Varying an antibody Fv against a Methanosarcina DUF6908 protein

The antibody covered a surface of the Methanosarcina DUF6908 domain-containing protein made of a helical face, neighbouring strands and several loops. Every structure and binding effect described here was predicted by computation, and none was measured.

Target sequence: MKMRRTIYEMIFARLQQMGIIDESGEMQSDYMKFVSSGLMPLNVDKLASNTIALAHNGKQNGDVMADPDMEVRIYQELRMAEALTFRNDYMGIYQVVYPEPGKYYPKLKKELNDFLSDWLNNIINQSYVLAEKEGE

Starting Fv: VH: EVQLVQSGAEVKKPGESLKISCKGSGYNFSFAWIGWVRQMPGKGLEWMGLILPFFSIAEYSPSFQGQVTISADKSITTAYLQWSSLKASDTAMYYCARQDLFQYPRFDSWGQGTLVTVSS VL: DIVMTQTPLSSPVTLGQPASISCRSSQSLLFDKDHNILSWLQQRPGQPPRLLIYEASNRFSGVPDRFSGSGAGTDFTLKISRVEAEDVGVYYCMQSIQLPPTFGGGTKVEIK

Predicted starting complex, target first:
């Protein structure tokens, strides 16, 4: 059997399918905004050459609130990506897969990557399109 | 089809414990809020609290903080509302409701309700 | 908490006539430029609540087109263009723009 992908390869492929990262696995813009009629915008920020943030944002008392915001590490040469963090400002949730060098939470790692994979699949199925970008 | 099915009616005495359930189906249980709503006899609706099952972290309305426990078991797609010691004033209808995590906030699915009667 | 004020408390209506229910919030429910996070729920006698209108003006699946919602910011209206016997019940507005969600006090619609 030859059609098996790891979840990390699937996340990378979905980021590429959306146009967030190019053929080399690079996000060329500093910021992208994707929209679909009647749905919350997806904001994507480049944090470093190999790290991006994906977020749906809301408001509470005028303050911008993440719901959710996830930081994602991209491994260009491996053609893999993985979730690093999850934040929900409404509930005061902040989860970190790698709390310090050489250490990680195995159950959280699985859960966040499952979540990220499903989230990206939902975005793709809901026909989001690039509406804005900044920086190059 | 999204469905929320609640456990059956309960008749209890003051001081007894109780745990009622809300089983979700037809969606990814982990990625939607489940809220609990109380309706006292002849009264309106009031939020008790909410849980996001993915993290098993509940947020309570102030008047219910410390009065009930909200929890979830992802493996059987079920949320719970629990009292350690019931009071007669807990007599009410209790509803669960679902809000999808990936859409603008709205509670689009409601359980059928669980009538809790607490009397001497 | 966002306070939701609903009027009238009771709306007796002749069959086939319109009904109109008002809801006012203590804060704006505008999530972004176009989305007001205001829902209308219907609770028929002896039944659970059900979603009628979301985002102020969108009918939920299976809701008849005689129900319409309008408004923005802090002022919202639910209209039933021609009340039918099955529309008897209590109607609630609800905000879910922030935690905790909050309800209006309810409006009882009944046939006179």
């Amino acid at each position: 059997m030859k059609m098996r992908r790891t979840i990390y390869e699937m996340i990378f492929a979905r980021l590429q399918q959306m146009g967030i990262i190019d053929e080399s696995g690079e996000m060329q813009s500093d910021y992208m905004k994707f929209v679909s009629s009647g749905l919350m915008p997806l904001n994507v920020d480049k944090l470093a050459s190999n790290t991006i943030a994906l977020a749906h944002n809301g408001k509470q008392n005028g303050d911008v609130m993440a719901d959710p915001d996830m930081e994602v590490r991209i491994y260009q040469e491996l053609r893999m990506a993985e979730a690093l963090t999850f934040r929900n400002d409404y509930m005061g949730i902040y989860q970190v897969v790698y709390p310090e060098p050489g250490k990680y939470y195995p159950k959280l790692k699985k859960e966040l990557n499952d979540f990220l994979s499903d989230w990206l699949n939902n975005i793709i199925n809901q026909s989001y399109v690039l509406a804005e970008k900044e920086g190059e | 089809e999204v469905q929320l099915v609640q456990s059956g009616a309960e008749v209890k005495k003051p001081g007894e414990s109780l745990k009622i359930s809300c089983k979700g189906s037809g969606y990814n249980f982990s990625f939607a809020w489940i809220g609990w709503v109380r309706q006292m006899p002849g009264k309106g609706l009031e939020w008790m609290g909410l849980i996001l099952p993915f993290f098993s972290i509940a947020e309570y309305s102030p008047s219910f903080q410390g009065q009930v426990t909200i929890s979830a078991d992802k493996s059987i797609t079920t949320a719970y509302l629990q009292w350690s010691s019931l009071k007669a004033s807990d007599t009410a209808m209790y509803y669960c409701a679902r809000q999808d995590l990936f859409q603008y906030p709205r509670f689009d699915s409601w359980g059928q309700g669980t009538l809790v009667t607490v009397s001497s | 908490d966002i306070v939701m004020t609903q009027t009238p408390l009771s709306s007796p209506v002749t069959l086939g006539q319109p009904a109109s229910i008002s809801c006012r919030s203590s804060q704006s429910l505008l999530f972004d430029k176009d989305h007001n996070i205001l829902s209308w729920l219907q609770q028929r006698p002896g039944q659970p609540p059900r979603l009628l209108i979301y985002e102020a003006s969108n009918r939920f699946s299976g809701v008849p087109d005689r129900f319409s919602g309008s408004g923005a910011g802090t002022d919202f209206t639910l209209k039933i263009s021609r009340v039918e016997a099955e529309d008897v019940g209590v109607y609630y507005c609800m905000q879910s723009i922030q935690l905790p969600p909050t309800f209006g006090g309810g409006t009882k619609v009944e046939i006179k």

Residues were numbered sequentially along each chain, not by an antibody scheme. Each mutant was built from and compared with the baseline, the best design up to that point.

Heavy-chain p.Phe31Pro replaced a CDR-H1 ring that lay against the target's helical residues Phe115 and Asp118. The modelled interface deteriorated, and the mutant could not be placed reliably. Proline probably gave up the ring's packing and may also have distorted the loop.

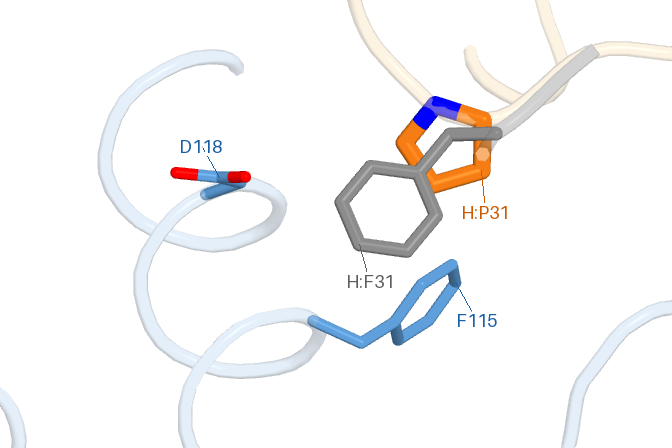
Heavy-chain p.Phe31Pro, with the old side chain in gray, the new one in orange, and target Phe115 and Asp118 in blue. The close-ups each come from a single predicted structure, whose polar contacts are dashed; the text goes by what most predictions agree on, which may be fewer bonds.

In CDR-H3, heavy-chain p.Gln103Asp changed a residue that only grazed target Met40. This was predicted to be harmful. No dependable binding geometry emerged, perhaps because a negative charge was poorly suited to that hydrophobic target loop.

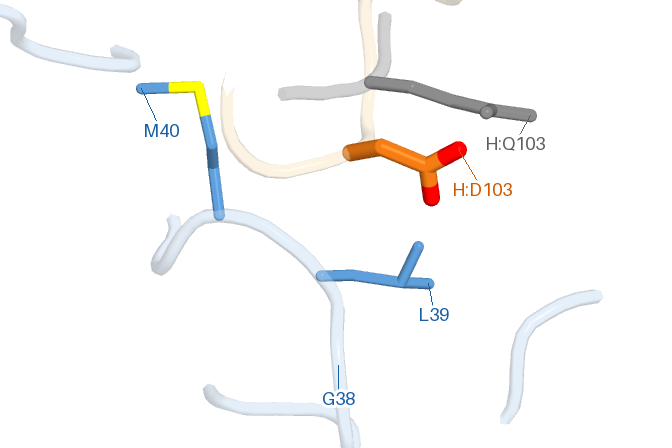
Heavy-chain p.Gln103Asp beside target Gly38, Leu39 and Met40.

Heavy-chain p.Ala58Leu enlarged a CDR-H2 residue at the fringe of target Met91. The replacement was predicted to be harmless but offered no advantage, so it was not kept. Leucine also only brushed Met91, and contacts gained and lost elsewhere may have cancelled out.

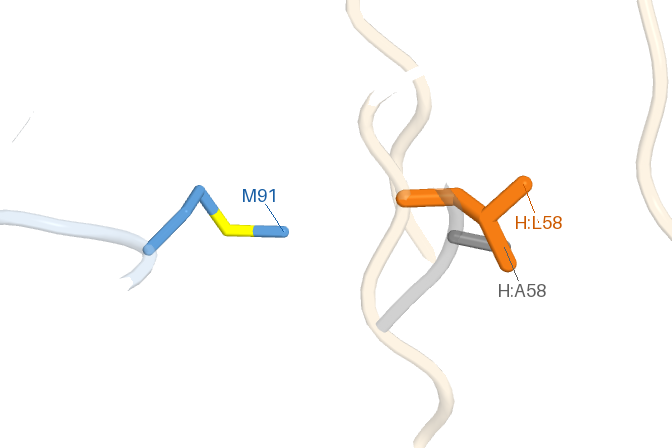
Heavy-chain p.Ala58Leu near target Met91.

Heavy-chain p.Tyr104Asp exchanged the CDR-H3 ring resting on target Leu39 and Met40 for a short acid. The mutant underperformed in silico, and its position on the target was uncertain. A carboxylate was probably a poor partner for those nonpolar side chains.

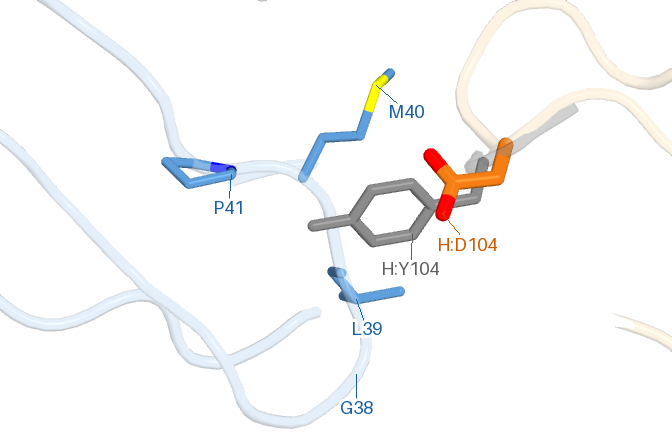
Heavy-chain p.Tyr104Asp laid onto the earlier design's pose, with target Leu39, Met40 and Pro41.

Light-chain p.Phe31Tyr added a hydroxyl to a CDR-L1 ring touching target Met40, Asn57 and Gly58. The modelled interaction got stronger, and this mutant became the baseline. Tyrosine stayed against Met40 and Gly58. Its hydroxyl may have suited the partly polar surroundings, though these contacts alone did not explain the gain.

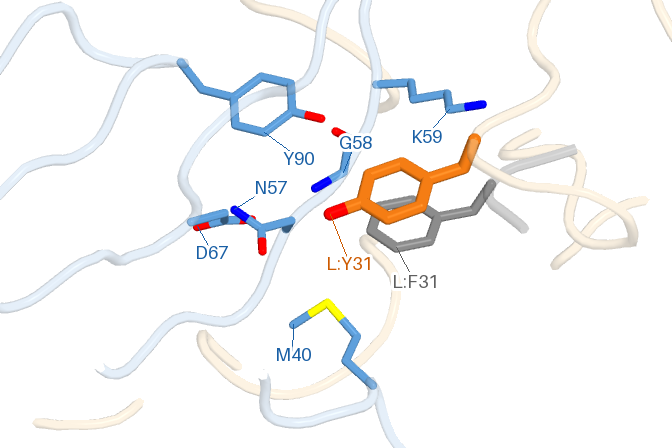
Light-chain p.Phe31Tyr among target Met40, Asn57, Gly58 and Asp67.

Heavy-chain p.Trp33Leu put a smaller, branched side chain where a CDR-H1 indole had met target Met91. The modelled interface improved greatly, and the replacement was carried forward. Leucine reached both Tyr90 and Met91 of the target. Elsewhere, heavy-chain Leu52 met target Phe86, heavy-chain Pro105 met target Tyr90, and heavy-chain Gln103 hydrogen-bonded to the target's Met40 backbone. Removing bulk probably let the neighbouring loops settle closer.

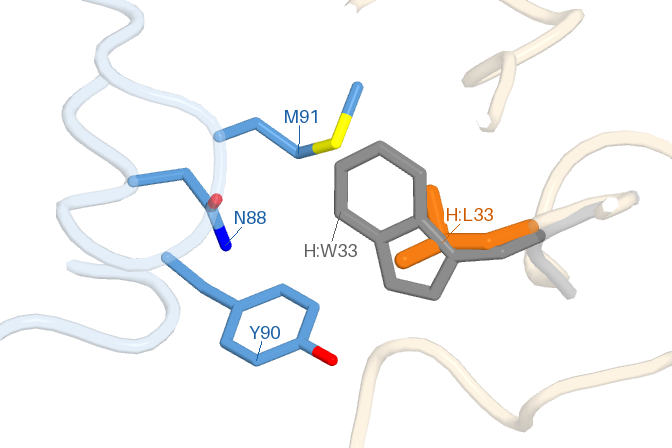
Heavy-chain p.Trp33Leu with target Asn88, Tyr90 and Met91.

Heavy-chain p.Phe102Val shortened a CDR-H3 residue lodged among target His56, Pro68, Phe115 and Trp119. It outperformed the baseline in silico and took its place. Valine kept all these partners except Phe115. Heavy-chain Ser30 gained packing against target Asp118, as did heavy-chain Tyr104 against target Leu39, although the recently formed contacts of heavy-chain Leu52 and Gln103 disappeared. A compact hydrophobic group seemed to fit this site more comfortably.

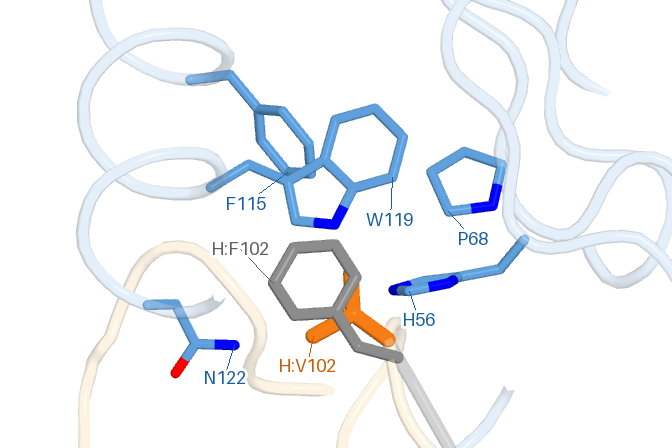
Heavy-chain p.Phe102Val among target His56, Pro68, Phe115 and Trp119.

In CDR-H2, heavy-chain p.Phe54His altered a ring lying along target Glu111, Asp114 and Phe115. The modelled interaction was essentially unchanged, and phenylalanine stayed. Histidine touched Glu111 and Phe115 and hydrogen-bonded to the Glu111 backbone, which may have offset the lost Asp114 contact.

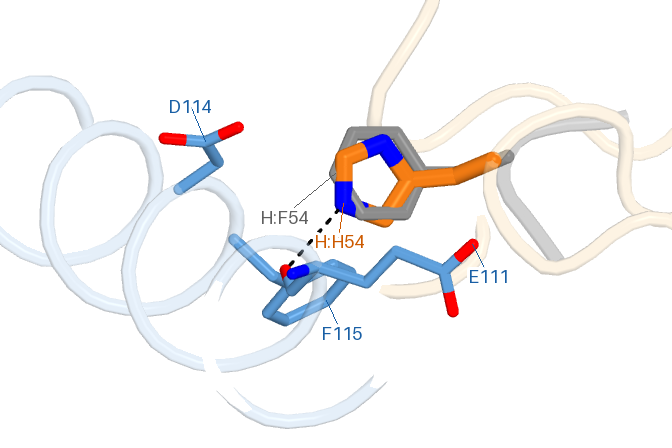
Heavy-chain p.Phe54His beside target Glu111, Asp114 and Phe115.

Heavy-chain p.Tyr104Ala removed the ring covering target Leu39 and Met40. The modelled interaction got weaker. Alanine reached only Met40, and new hydrogen bonds from heavy-chain Gln103 did not make up the difference. Together with the aspartate mutant, this suggested that the ring's broad surface mattered, apart from any penalty for charge.

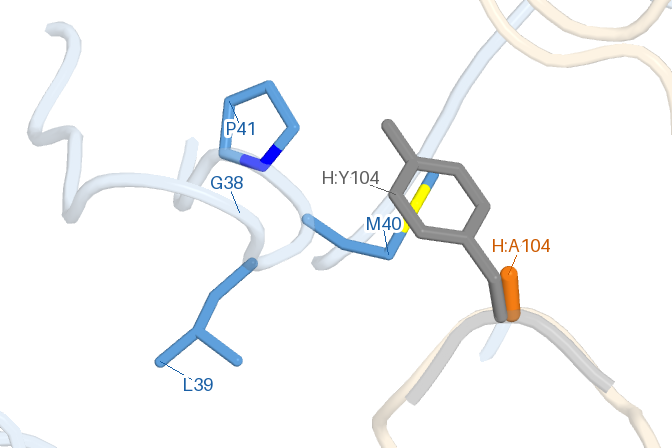
Heavy-chain p.Tyr104Ala with target Leu39, Met40 and Pro41.

Heavy-chain p.Leu33Phe placed a ring where leucine contacted target Tyr90 and Met91. The mutant underperformed in silico. Phenylalanine kept both partners, but heavy-chain Ser30 lost target Asp118 and heavy-chain Phe54 lost target Asp114. As with tryptophan, aromatic bulk here appeared to disturb the fit elsewhere.

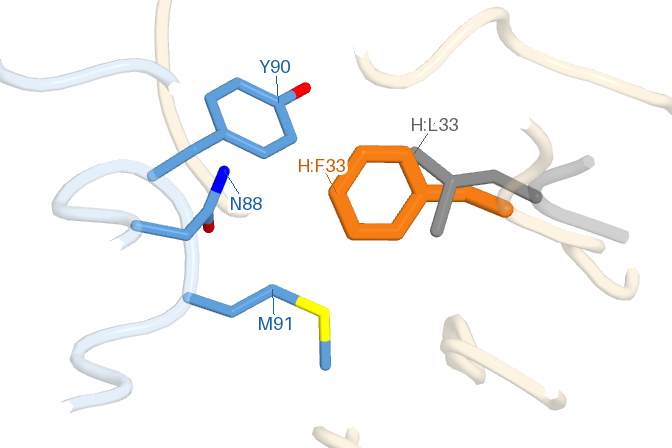
Heavy-chain p.Leu33Phe with target Asn88, Tyr90 and Met91.

Heavy-chain p.Val102Asn introduced an amide where valine sat against target His56, Pro68 and Trp119. The modelled interface deteriorated sharply. Asparagine made only glancing contacts, and the salt bridge from heavy-chain Lys74 to target Glu111 vanished. Small size was apparently not enough, probably because burying an amide without good hydrogen-bond partners is costly.

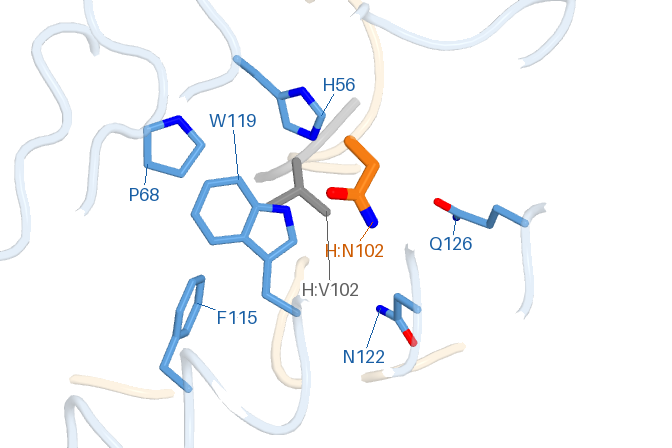
Heavy-chain p.Val102Asn among target His56, Pro68, Trp119 and Asn122.

Heavy-chain p.Leu52Met lengthened a CDR-H2 side chain that skimmed target Met91 and Ile93. The mutant matched the baseline in silico and was set aside. Methionine nestled against both residues and target Phe86, and CDR-H3 gained hydrogen bonds, so added contacts did not guarantee stronger predicted binding.

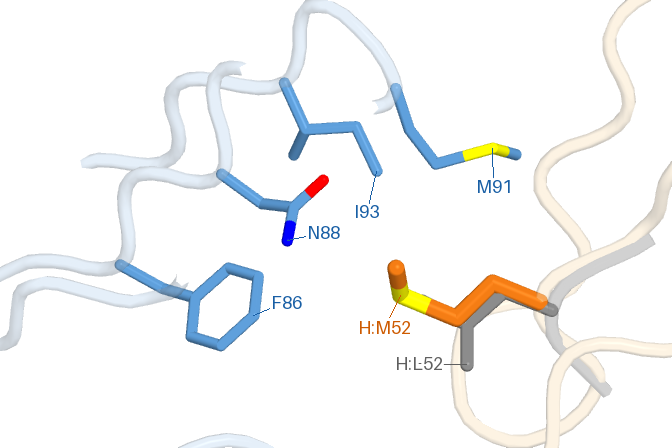
Heavy-chain p.Leu52Met near target Phe86, Met91 and Ile93.

Light-chain p.Leu30Gln changed a CDR-L1 residue in marginal contact with target Lys59 and Gln60. It was predicted to be harmless, and the baseline stood. Glutamine just reached Lys59, while light-chain Asp32 lost its contacts with target Gly58 and Lys59. This edge of the interface seemed forgiving.

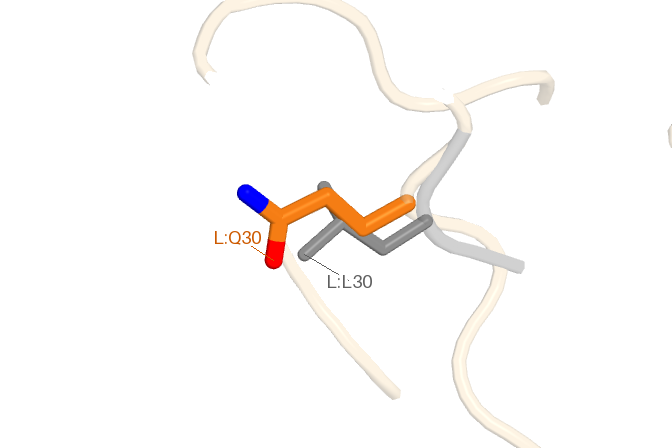
Light-chain p.Leu30Gln, with no target residue near enough to be drawn.

In CDR-L3, light-chain p.Gln98Ser shortened a side chain hydrogen-bonded to target Gln60. The modelled interaction held steady, and glutamine was retained. Serine scarcely reached target Gln60 and Tyr90, implying that the bond had contributed little, perhaps because water could substitute for it.

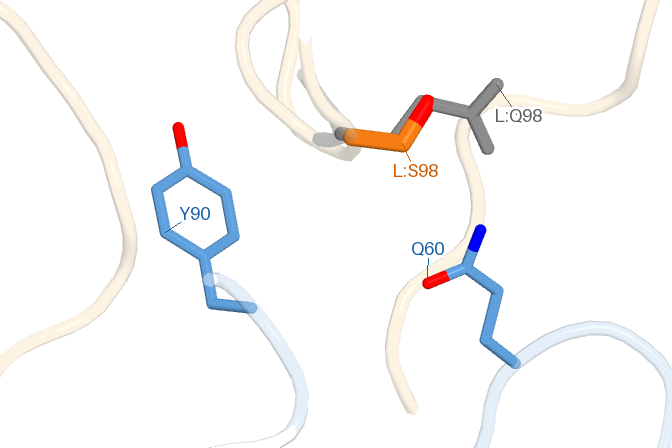
Light-chain p.Gln98Ser near target Gln60 and Tyr90.

Heavy-chain p.Leu50His replaced a CDR-H2 leucine that leaned on target Met91. The modelled interaction got much weaker. Histidine touched target Tyr90 and Met91, but other packing was lost, including heavy-chain Gln99 against target Tyr90 and heavy-chain Val102 against target Trp119. A rigid polar ring probably fitted poorly here and unsettled CDR-H3.

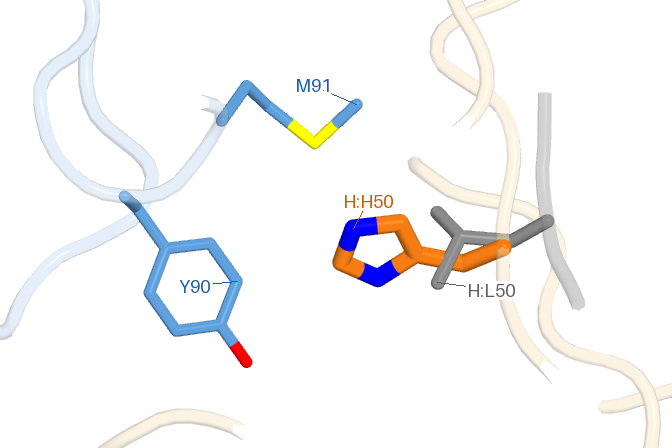
Heavy-chain p.Leu50His beside target Tyr90 and Met91.

Heavy-chain p.Phe55His changed the CDR-H2 ring seated among target Phe86, Glu111, Leu112 and Phe115. The replacement was predicted to be harmful. Histidine traded that packing for a hydrogen bond to target Gln95, apparently a poor exchange in a patch more hydrophobic than the one facing heavy-chain Phe54.

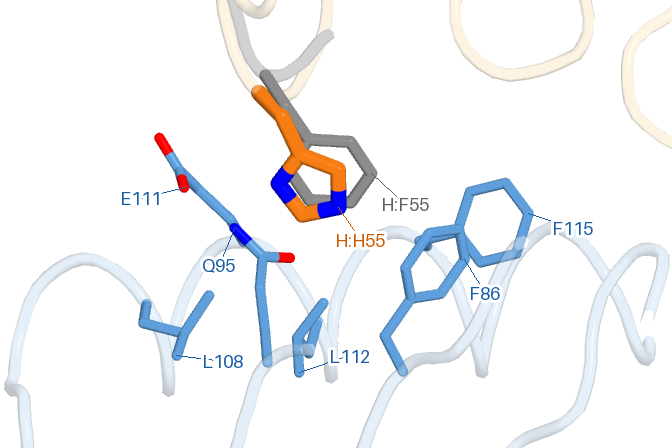
Heavy-chain p.Phe55His among target Phe86, Gln95, Leu112 and Phe115.

Heavy-chain p.Phe31His altered a ring that by then spanned target Phe115, Asp118, Trp119 and Asn122. The modelled interface deteriorated. Histidine held only Phe115 and Asp118, and heavy-chain Ser30 lost its hydrogen bond to target Asp118. Like proline, it probably could not match phenylalanine's coverage of the helix.

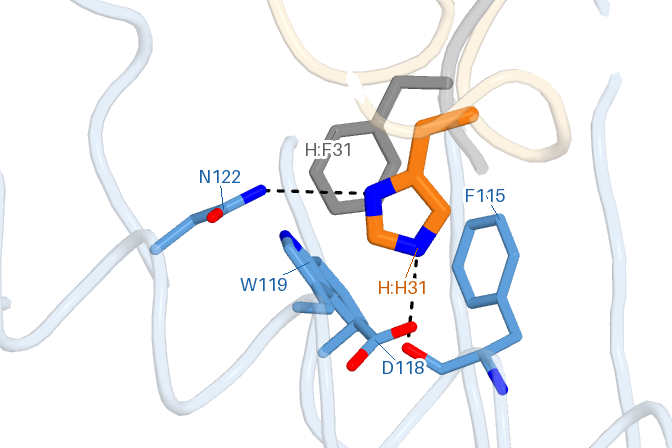
Heavy-chain p.Phe31His along target Phe115, Asp118, Trp119 and Asn122.

The best design combined light-chain p.Phe31Tyr with heavy-chain p.Trp33Leu and p.Phe102Val. It far outperformed the starting Fv in silico, and its interface was modelled with confidence.

Final Fv: VH: EVQLVQSGAEVKKPGESLKISCKGSGYNFSFALIGWVRQMPGKGLEWMGLILPFFSIAEYSPSFQGQVTISADKSITTAYLQWSSLKASDTAMYYCARQDLVQYPRFDSWGQGTLVTVSS VL: DIVMTQTPLSSPVTLGQPASISCRSSQSLLYDKDHNILSWLQQRPGQPPRLLIYEASNRFSGVPDRFSGSGAGTDFTLKISRVEAEDVGVYYCMQSIQLPPTFGGGTKVEIK

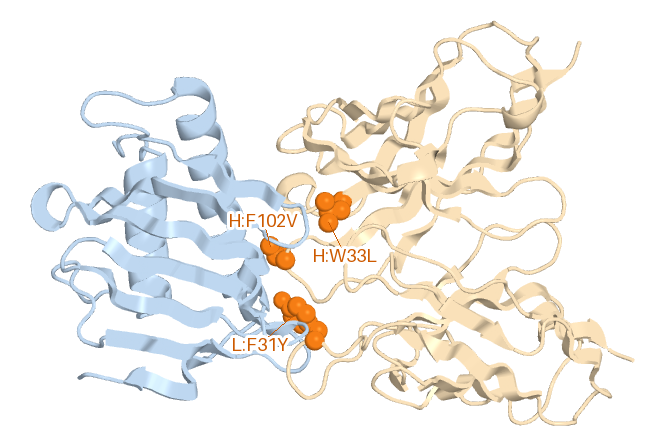
The whole final complex, with the target in pale blue, the antibody in pale orange and the side chains that differ from the start as orange spheres.

Overall, the predictions favored large aromatic side chains on the target's nonpolar patches: heavy-chain Phe31 on target Phe115 and Trp119, heavy-chain Phe55 on target Phe86 and Leu112, and heavy-chain Tyr104 on target Leu39 and Met40. They preferred tyrosine at light-chain position 31, which in the final model touched target Met40, Gly58 and Met65 and hydrogen-bonded to target Asp67. Elsewhere they favored aliphatic groups, with leucines at heavy-chain positions 33 and 50 against the target's Tyr90–Met91 loop and valine at heavy-chain position 102 beside target His56, Pro68 and Trp119.

On the heavy chain, the predictions argued against aromatic bulk at 33 and 102, the polar replacements tried at 31, 50, 55 and 102, proline at 31, aspartate at 103, and loss of the ring at 104. They were indifferent to the replacements tried at heavy-chain 52, 54 and 58 and light-chain 30 and 98, and generally favored well-fitted nonpolar packing over an extra hydrogen bond.